Designing a minibinder against the WD repeat protein mip1

The target was the WD repeat-containing protein mip1 from leotiomyceta fungi, possibly a single domain of it. The binding site lay mainly on strands and loops near the start of its chain.

Target sequence: MGLGKQLPAHNKNAGLVLDWQQGQGKALIAGDVKVIRVWNAATEVCTNDISARSGSCITSLTSDQVAGNIFIAGFGDGAVRVFDQRLKPTTAMVKVWREHKQWITNVHMQRGGVRELISGSRNGEVRLWDLRMDNSIDTIQATKDTLRTLSVHEHAPVFSIGTNRHEVKTFNVDGSYLSSFEPHGSFLSQSRTSPVVGAAFHPHKMVMACSALYDNYVNLVSC

Starting binder, a helical protein of 64 residues: SDDEEEIIEAIVSALRKVIRKAREAGDFSLRILRFLVKAALKAFGPGDQKKLYDRVLKRLEKES

Predicted complex (target, then binder):
Amino acid sequence: MGLGKQLPAHNKNAGLVLDWQQGQGKALIAGDVKVIRVWNAATEVCTNDISARSGSCITSLTSDQVAGNIFIAGFGDGAVRVFDQRLKPTTAMVKVWREHKQWITNVHMQRGGVRELISGSRNGEVRLWDLRMDNSIDTIQATKDTLRTLSVHEHAPVFSIGTNRHEVKTFNVDGSYLSSFEPHGSFLSQSRTSPVVGAAFHPHKMVMACSALYDNYVNLVSC
Amino acid sequence: SDDEEEIIEAIVSALRKVIRKAREAGDFSLRILRFLVKAALKAFGPGDQKKLYDRVLKRLEKES
């Protein structure tokens, strides 16, 4: 009963990964463990520990915010797995995609009843998925550099990536390049080597919050 | 100590994403925030939970 047992922390690759499932009041927790834990926030108890069906770490989580039964996990080996929470915890994985070959930096399920997914991998590759399809809908080589972050706008059809070269690039979901910027600008002599480690869109405006490695502040940028 | 700070930073970073999503959905409350901090510390935190609870909460409040 309660919050569940402590999960063994046995490596330091992915750390802690969480997600919120709106309408259901549930939270998902995963990371360097072999399960996805489900907490019911209304009752404040752990309801399930769902098997990840993988020896690789979980690097990102996203949920279907309409129906609330499906969530998707990205993995350190590049796999993207789809889980159905209505099934038994040991057999909840209903689909796996193995097209990405490297660490999944982020996976995001778009709202609005459409079952489209966007995933980004460390090699700069971004893929679009549909839950009904066996293969990706599209592949975008967003950067030749290491992709450190991926953020998807909740309403506009755009996403942004942050690179290890101190650059944030923004794209239309159709693959069209839109813009880029350097969080600190070009004035600092070392700005080109400071990786972008955080980037997030404002949910309702074309504004992005971003940060780079060793920053002690967050930059706000209008797009 | 360094391991504690690393775990705290990981918990804070992960919770910021969840809190943003909960606010966007209209689901956010201080009760939910306190629950999520307790749950994350229970699952992944070091042995001494009570000293870390306030540290994690304070960091999450600074983001606004």
């Amino acid at each position: 009963m309660g919050l569940g047992k402590q999960l063994p922390a046995h490596n330091k690759n992915a750390g802690l990964v969480l997600d919120w499932q709106q309408g259901q009041g549930k939270a998902l927790i995963a990371g360097d463990v072999k399960v996805i834990r489900v907490w019911n926030a209304a009752t404040e108890v752990c309801t399930n520990d769902i098997s990840a069906r993988s020896g690789s770490c979980i690097t990102s989580l996203t949920s279907d915010q309409v129906a609330g039964n499906i969530f998707i996990a990205g993995f350190g080996d590049g796999a993207v797995r789809v889980f159905d929470q209505r099934l038994k915890p040991t057999t909840a994985m209903v689909k796996v995609w193995r097209e990405h070959k490297q660490w999944i930096t982020n996976v995001h399920m778009q709202r609005g009843g459409v079952r489209e997914l966007i995933s980004g991998s460390r090699n700069g590759e971004v893929r679009l998925w549909d839950l009904r399809m066996d293969n990706s809908i599209d592949t975008i080589q967003a950067t030749k550099d290491t992709l450190r972050t991926l953020s998807v706008h909740e309403h506009a059809p755009v996403f942004s990536i942050g690179t290890n070269r101190h650059e944030v690039k923004t794209f239309n979901v159709d693959g069209s390049y839109l813009s880029s910027f350097e969080p600190h600008g070009s004035f600092l002599s070392q700005s080109r080597t400071s990786p972008v480690v955080g980037a997030a869109f404002h949910p309702h405006k074309m504004v992005m919050a971003c940060s780079a490695l060793y920053d002690n502040y967050v930059n706000l940028v209008s797009c | 100590s360094d391991d504690e700070e690393e775990i705290i930073e990981a918990i804070v970073s992960a919770l910021r994403k969840v809190i943003r999503k909960a606010r966007e959905a209209g689901d956010f409350s201080l009760r939910i925030l306190r629950f999520l901090v307790k749950a994350a510390l229970k699952a992944f935190g070091p042995g001494d939970q009570k000293k870390l609870y306030d540290r994690v909460l304070k960091r999450l409040e600074k983001e606004s």

The binder's first two helices faced a hydrophobic patch formed by target L16, L18, W20, I29 and W39, with the acidic D19 and E44 alongside. Every structure and binding outcome here was predicted by computer, not measured. Each variant was built on the best design so far, the working design, and compared with it. Substitutions always refer to the binder.

1. The first variant was R20->Q/A22->D/F35->M/A39->Y. R20 had no steady contact, A22 touched target W20, F35 lay against target L3, W39, A41 and E44, and A39 met target W39. The set seemed to diminish predicted affinity and was dropped. No reliable binding mode emerged. A charge beside a tryptophan or a lost aromatic ring could have hurt, but neither was tested alone.

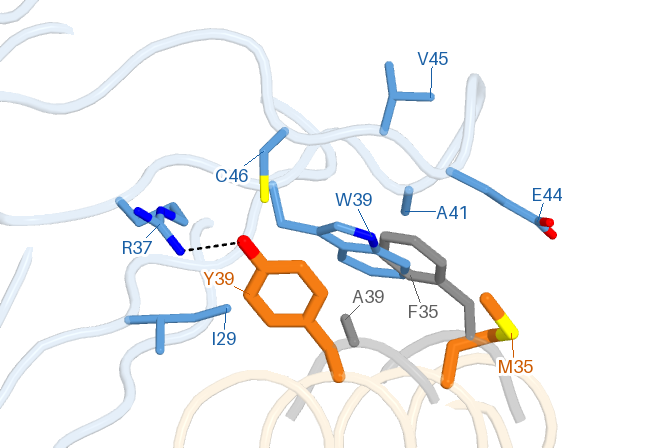
F35->M and A39->Y near target W39, A41 and E44, with old side chains gray, new ones orange and target residues blue. Here and below, any dashes link polar atoms that lie close in one sampled model; a bond that most other predictions lack is treated as absent in the text.

2. V18->I enlarged a helix 1 residue that rested on target L18, D19 and W20. Introducing it lowered predicted affinity, so valine stayed. The binder could not be placed with confidence, suggesting little room for even one more carbon.

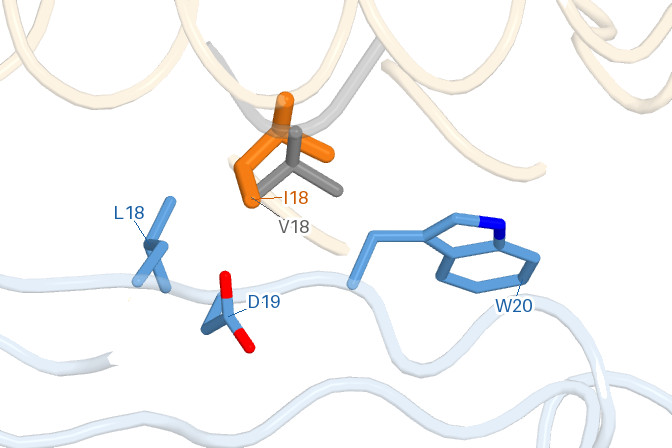
V18->I beside target L18, D19 and W20.

3. In E6->M/I11->L/A22->S, E6 had no lasting contact, while I11 touched target L16 and A22 target W20. The result was a looser predicted binder than the working design and was discarded. Its placement was uncertain, and no single substitution could be blamed.

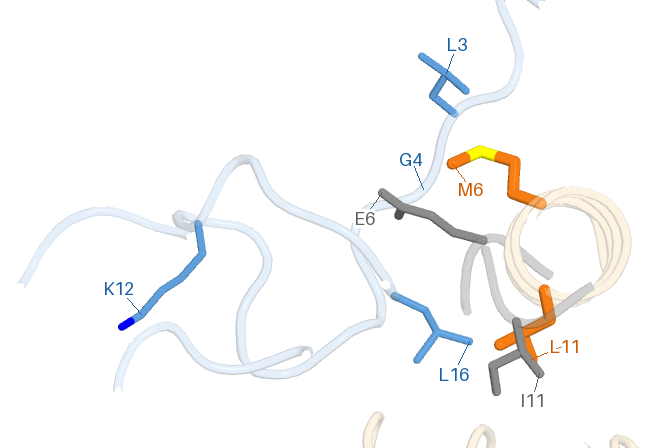
I11->L and E6->M near target L3, K12 and L16.

4. K21->H/E24->L/A39->M removed two salt bridges: K21 paired with target D19 while leaning on W20, and E24 paired with target R111, close to the like-charged E154. A39 touched target W39. With these substitutions, the binder was predicted to track the working design closely, and they were not kept. The binder shifted. H21 only grazed the target, L24 met target E154 and P203, and M39 reached target I29 as well as W39. Helix 1 gained contact with target L18 but lost packing on L16 and W20, so gains and losses may have cancelled.

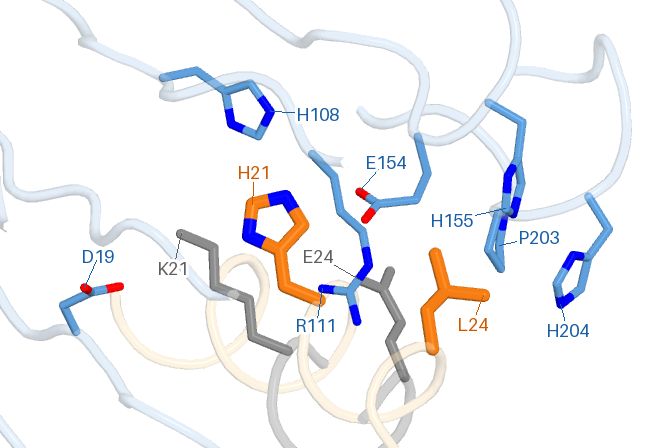
E24->L and K21->H near target D19, R111, E154 and P203.

5. K42->Y replaced a helix 2 lysine lying against target L3. It seemed to leave predicted affinity intact and was not adopted. The tyrosine merely brushed target R37, and binder F44 lost contact with target L7, implying that these peripheral contacts mattered little.

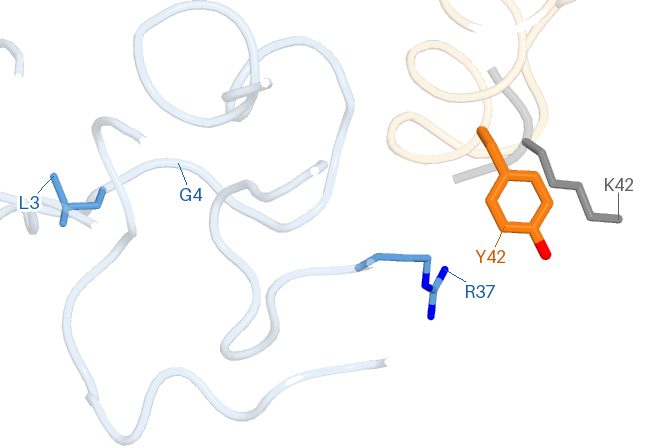
K42->Y near target L3, G4 and R37.

6. E9->R/K21->Q/E24->A changed the noncontacting E9, along with K21 and E24, the salt-bridge partners of target D19 and R111. Introducing the set raised predicted affinity, making this the working design. Q21 hydrogen-bonded to target D19 and the W20 backbone while still packing on W20. Neither R9 nor A24 made steady contact. Glutamine can both donate and accept hydrogen bonds, which may suit an exposed strand, though its contribution was not isolated.

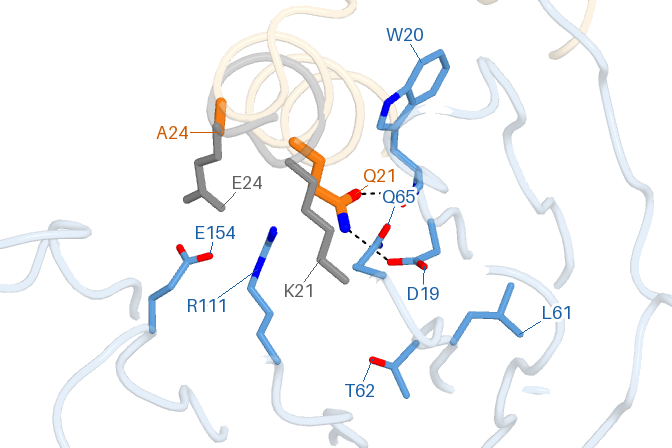
K21->Q and E24->A near target D19, W20, R111 and E154.

7. V18->G removed the side chain seated on target L18, D19 and W20. The variant was a far looser predicted binder and was rejected. It had no dependable docking position. Glycine probably left a cavity and loosened the helix. Together with the isoleucine result, this pointed to a spot sized for valine.

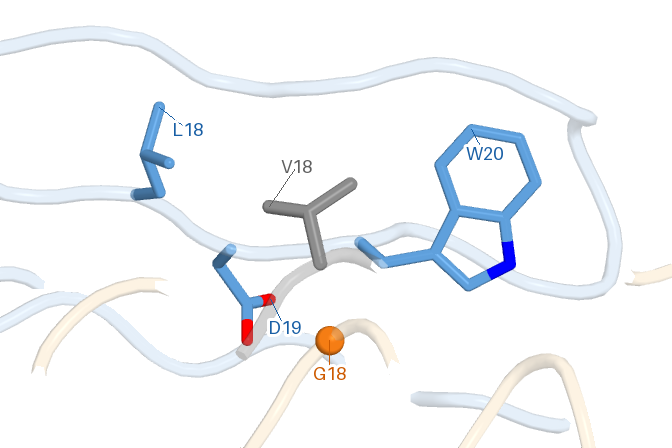
V18->G beside target L18, D19 and W20.

8. I11->L/Q21->V/A22->I/A40->W altered I11 on target L16, Q21 with its hydrogen bonds to target D19 and W20, A22 on target W20, and A40, which skimmed target W39. With these included, the binder was predicted to underperform the working design badly, and they were abandoned. No trustworthy complex emerged. Valine cannot make glutamine's side-chain hydrogen bonds, and the enlarged residues may have crowded the interface.

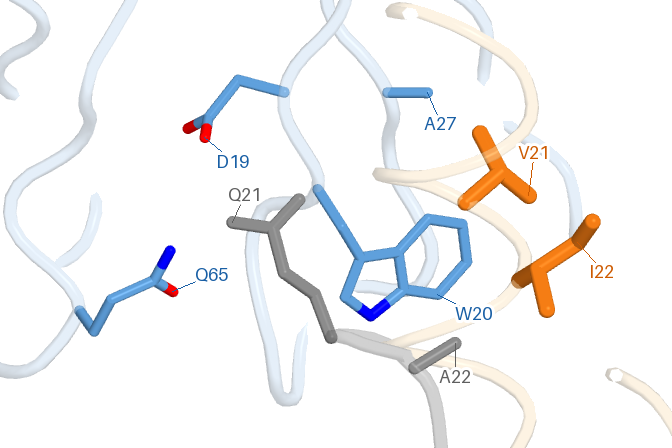
Q21->V and A22->I near target D19 and W20, with the variant laid onto the earlier design's pose.

9. A14->I/V18->F/L36->R/A39->M enlarged A14 on target L16, V18 on target L18, D19 and W20, and both L36 and A39 on target W39. The set seemed to diminish predicted affinity sharply and was dropped. The binding mode was unresolved. Phenylalanine where isoleucine had already fared poorly was one suspect, and a charge in the hydrophobic patch was another.

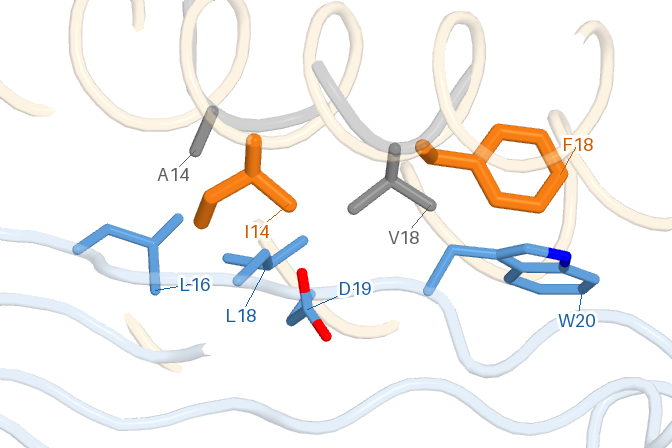
V18->F and A14->I near target L16, L18 and W20, with the variant laid onto the earlier design's pose.

10. A39->I changed only the helix 2 alanine facing target W39. Introducing it greatly raised predicted affinity, and it joined the working design. I39 still packed on that tryptophan, and binder L36 now reached target W20, although I32 lost target A41 and F35 lost target L3. A compact, branched side chain probably filled space that alanine left empty. Methionine and tyrosine had appeared here only alongside other substitutions, preventing a clean comparison.

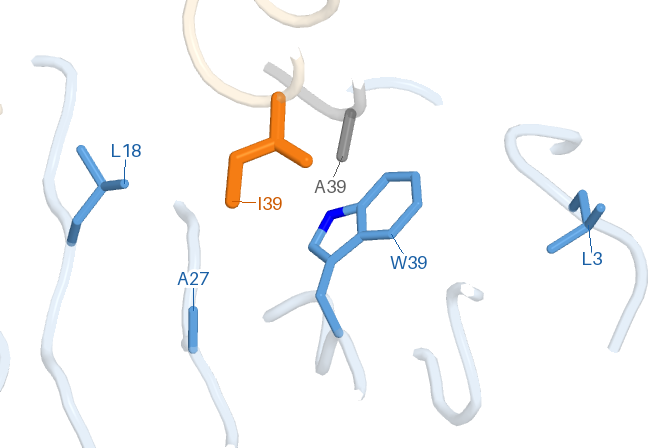
A39->I near target L18, A27 and W39.

11. L36->F put a ring in place of the leucine now touching target W20. The result was a tighter predicted binder and became the working design. F36 packed on the same tryptophan, while binder A22 and I32 lost their packing on it. A broad aromatic side chain may have covered the indole better than the smaller groups did.

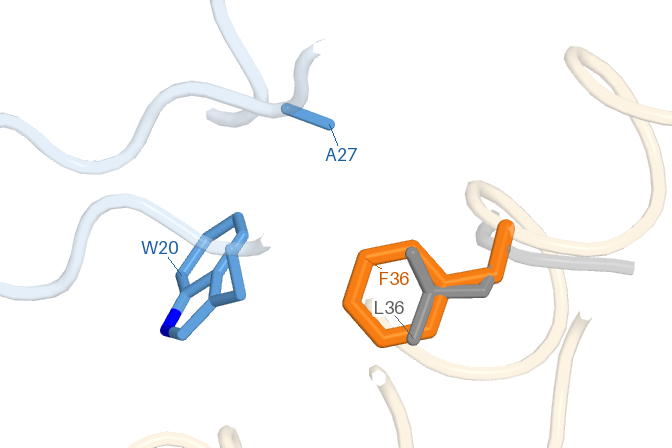
L36->F beside target W20 and A27.

12. In I32->L/A43->T/G45->K/Q49->P, I32 only brushed target W20 and A41, A43 touched target I29, and G45 and Q49 had no steady contacts. With these included, the binder was expected to outbind the working design, and all were carried forward. L32 packed on target W20, and T43 spanned target L16 and I29. K45 and P49 made no lasting contact. Elsewhere, binder K17 settled against target D19, and R31 hydrogen-bonded to the target A42 backbone. Fuller packing at both ends of helix 2 was a plausible but unproven cause.

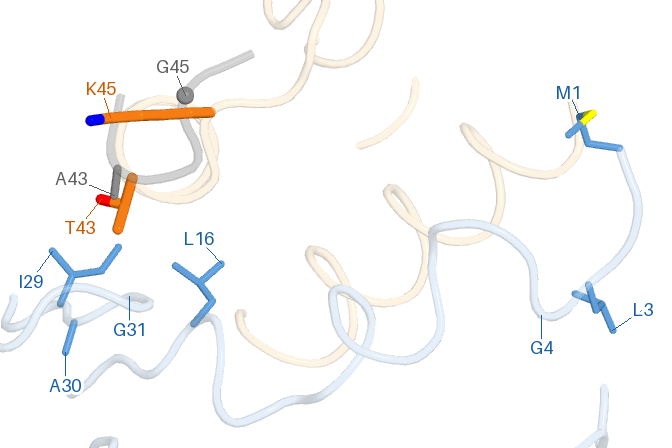
A43->T and G45->K near target L16, I29 and G31.

13. D2->V/K17->Q/F35->L/T43->A changed the noncontacting D2 and three interface residues. K17 formed a salt bridge with target D19 and hydrogen bonds to the target L18 and L61 backbones. F35 covered target W39, A41 and E44, and T43 touched target L16 and I29. The set seemed to diminish predicted affinity severely and was rejected. V2 and Q17 had no steady contacts, L35 lost target W39, A43 lost target L16, and I39 lost target L18. Polar anchoring and hydrophobic packing were weakened together, so either could have been responsible.

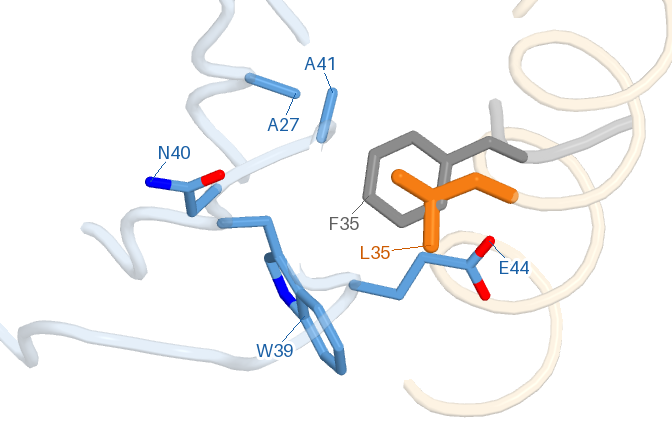
F35->L near target W39, A41 and E44.

14. I7->A shortened a helix 1 residue with no steady target contact. Introducing it lowered predicted affinity, so isoleucine remained. A7 made no contact either, yet binder K17, R31 and I39 lost packing on target D19, A42 and I29, respectively. The effect was presumably indirect, perhaps through the binder's own fold.

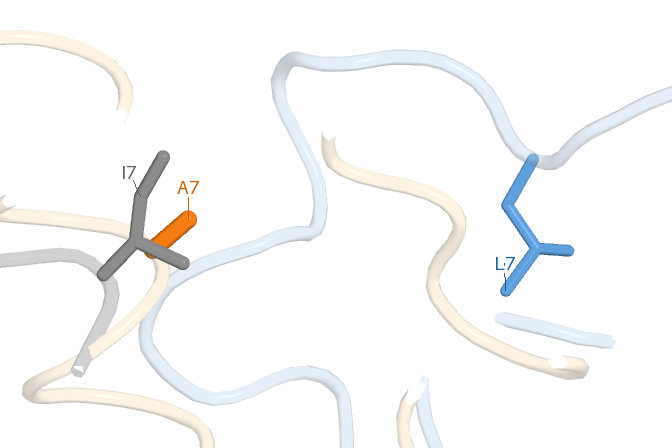
I7->A near target L7.

15. In E6->T/K38->H/I39->F/F44->S, E6 now touched target L7, K38 paired with target E44, I39 lay against target L18, I29 and W39, and F44 grazed target L16. The variant was a much looser predicted binder and was discarded. It could not be positioned reliably. Losing the salt bridge or overfilling the space at 39 might explain this, but the causes were not separable.

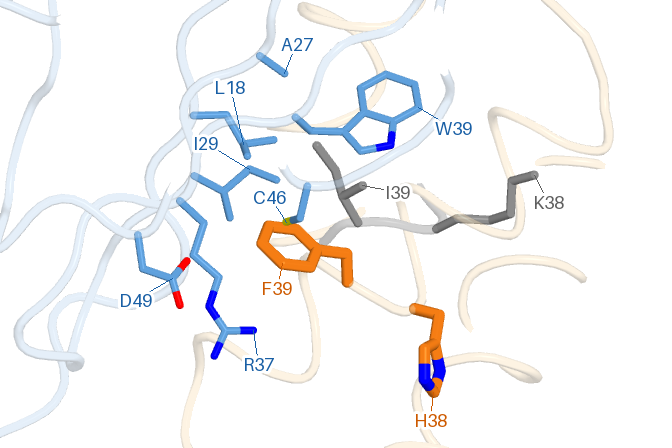
I39->F and K38->H near target L18, I29, R37 and W39.

The best design was variant 12, carrying E9->R/K21->Q/E24->A/I32->L/L36->F/A39->I/A43->T/G45->K/Q49->P. Its interface was confidently modelled, and it was predicted to bind far better than the starting design.

Final sequence: SDDEEEIIRAIVSALRKVIRQARAAGDFSLRLLRFFVKIALKTFKPGDPKKLYDRVLKRLEKES

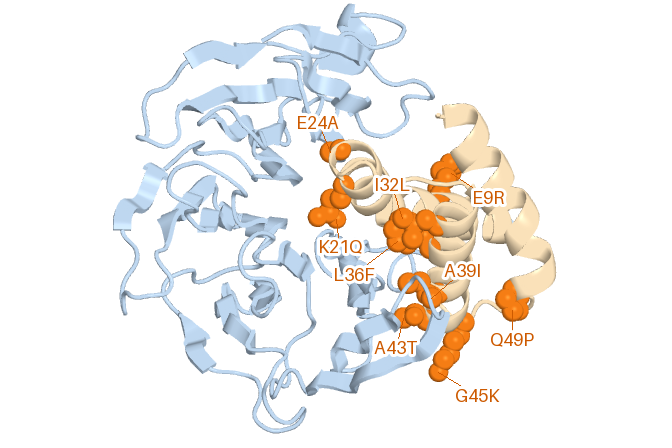
The final complex, with the target pale blue, the binder pale orange and side chains differing from the start as orange spheres.

For this target, the predictions favored closely fitted hydrophobic side chains around its W20 and W39. The clearest evidence was for valine at binder position 18, isoleucine at 39 and phenylalanine at 36. L32, F35 and T43 extended that surface, though they were tested only in combinations. Along the edge, the favored design used K17 and Q21 to bond to target D19 and nearby backbone, and the basic R31 and K38 to pair with target E44. The salt bridge to target R111 appeared dispensable. The predictions argued against enlarging or removing the side chain at 18, and against trimming I7. More tentatively, they disfavored aromatic rings at 39, a charge at 36 and replacing A22.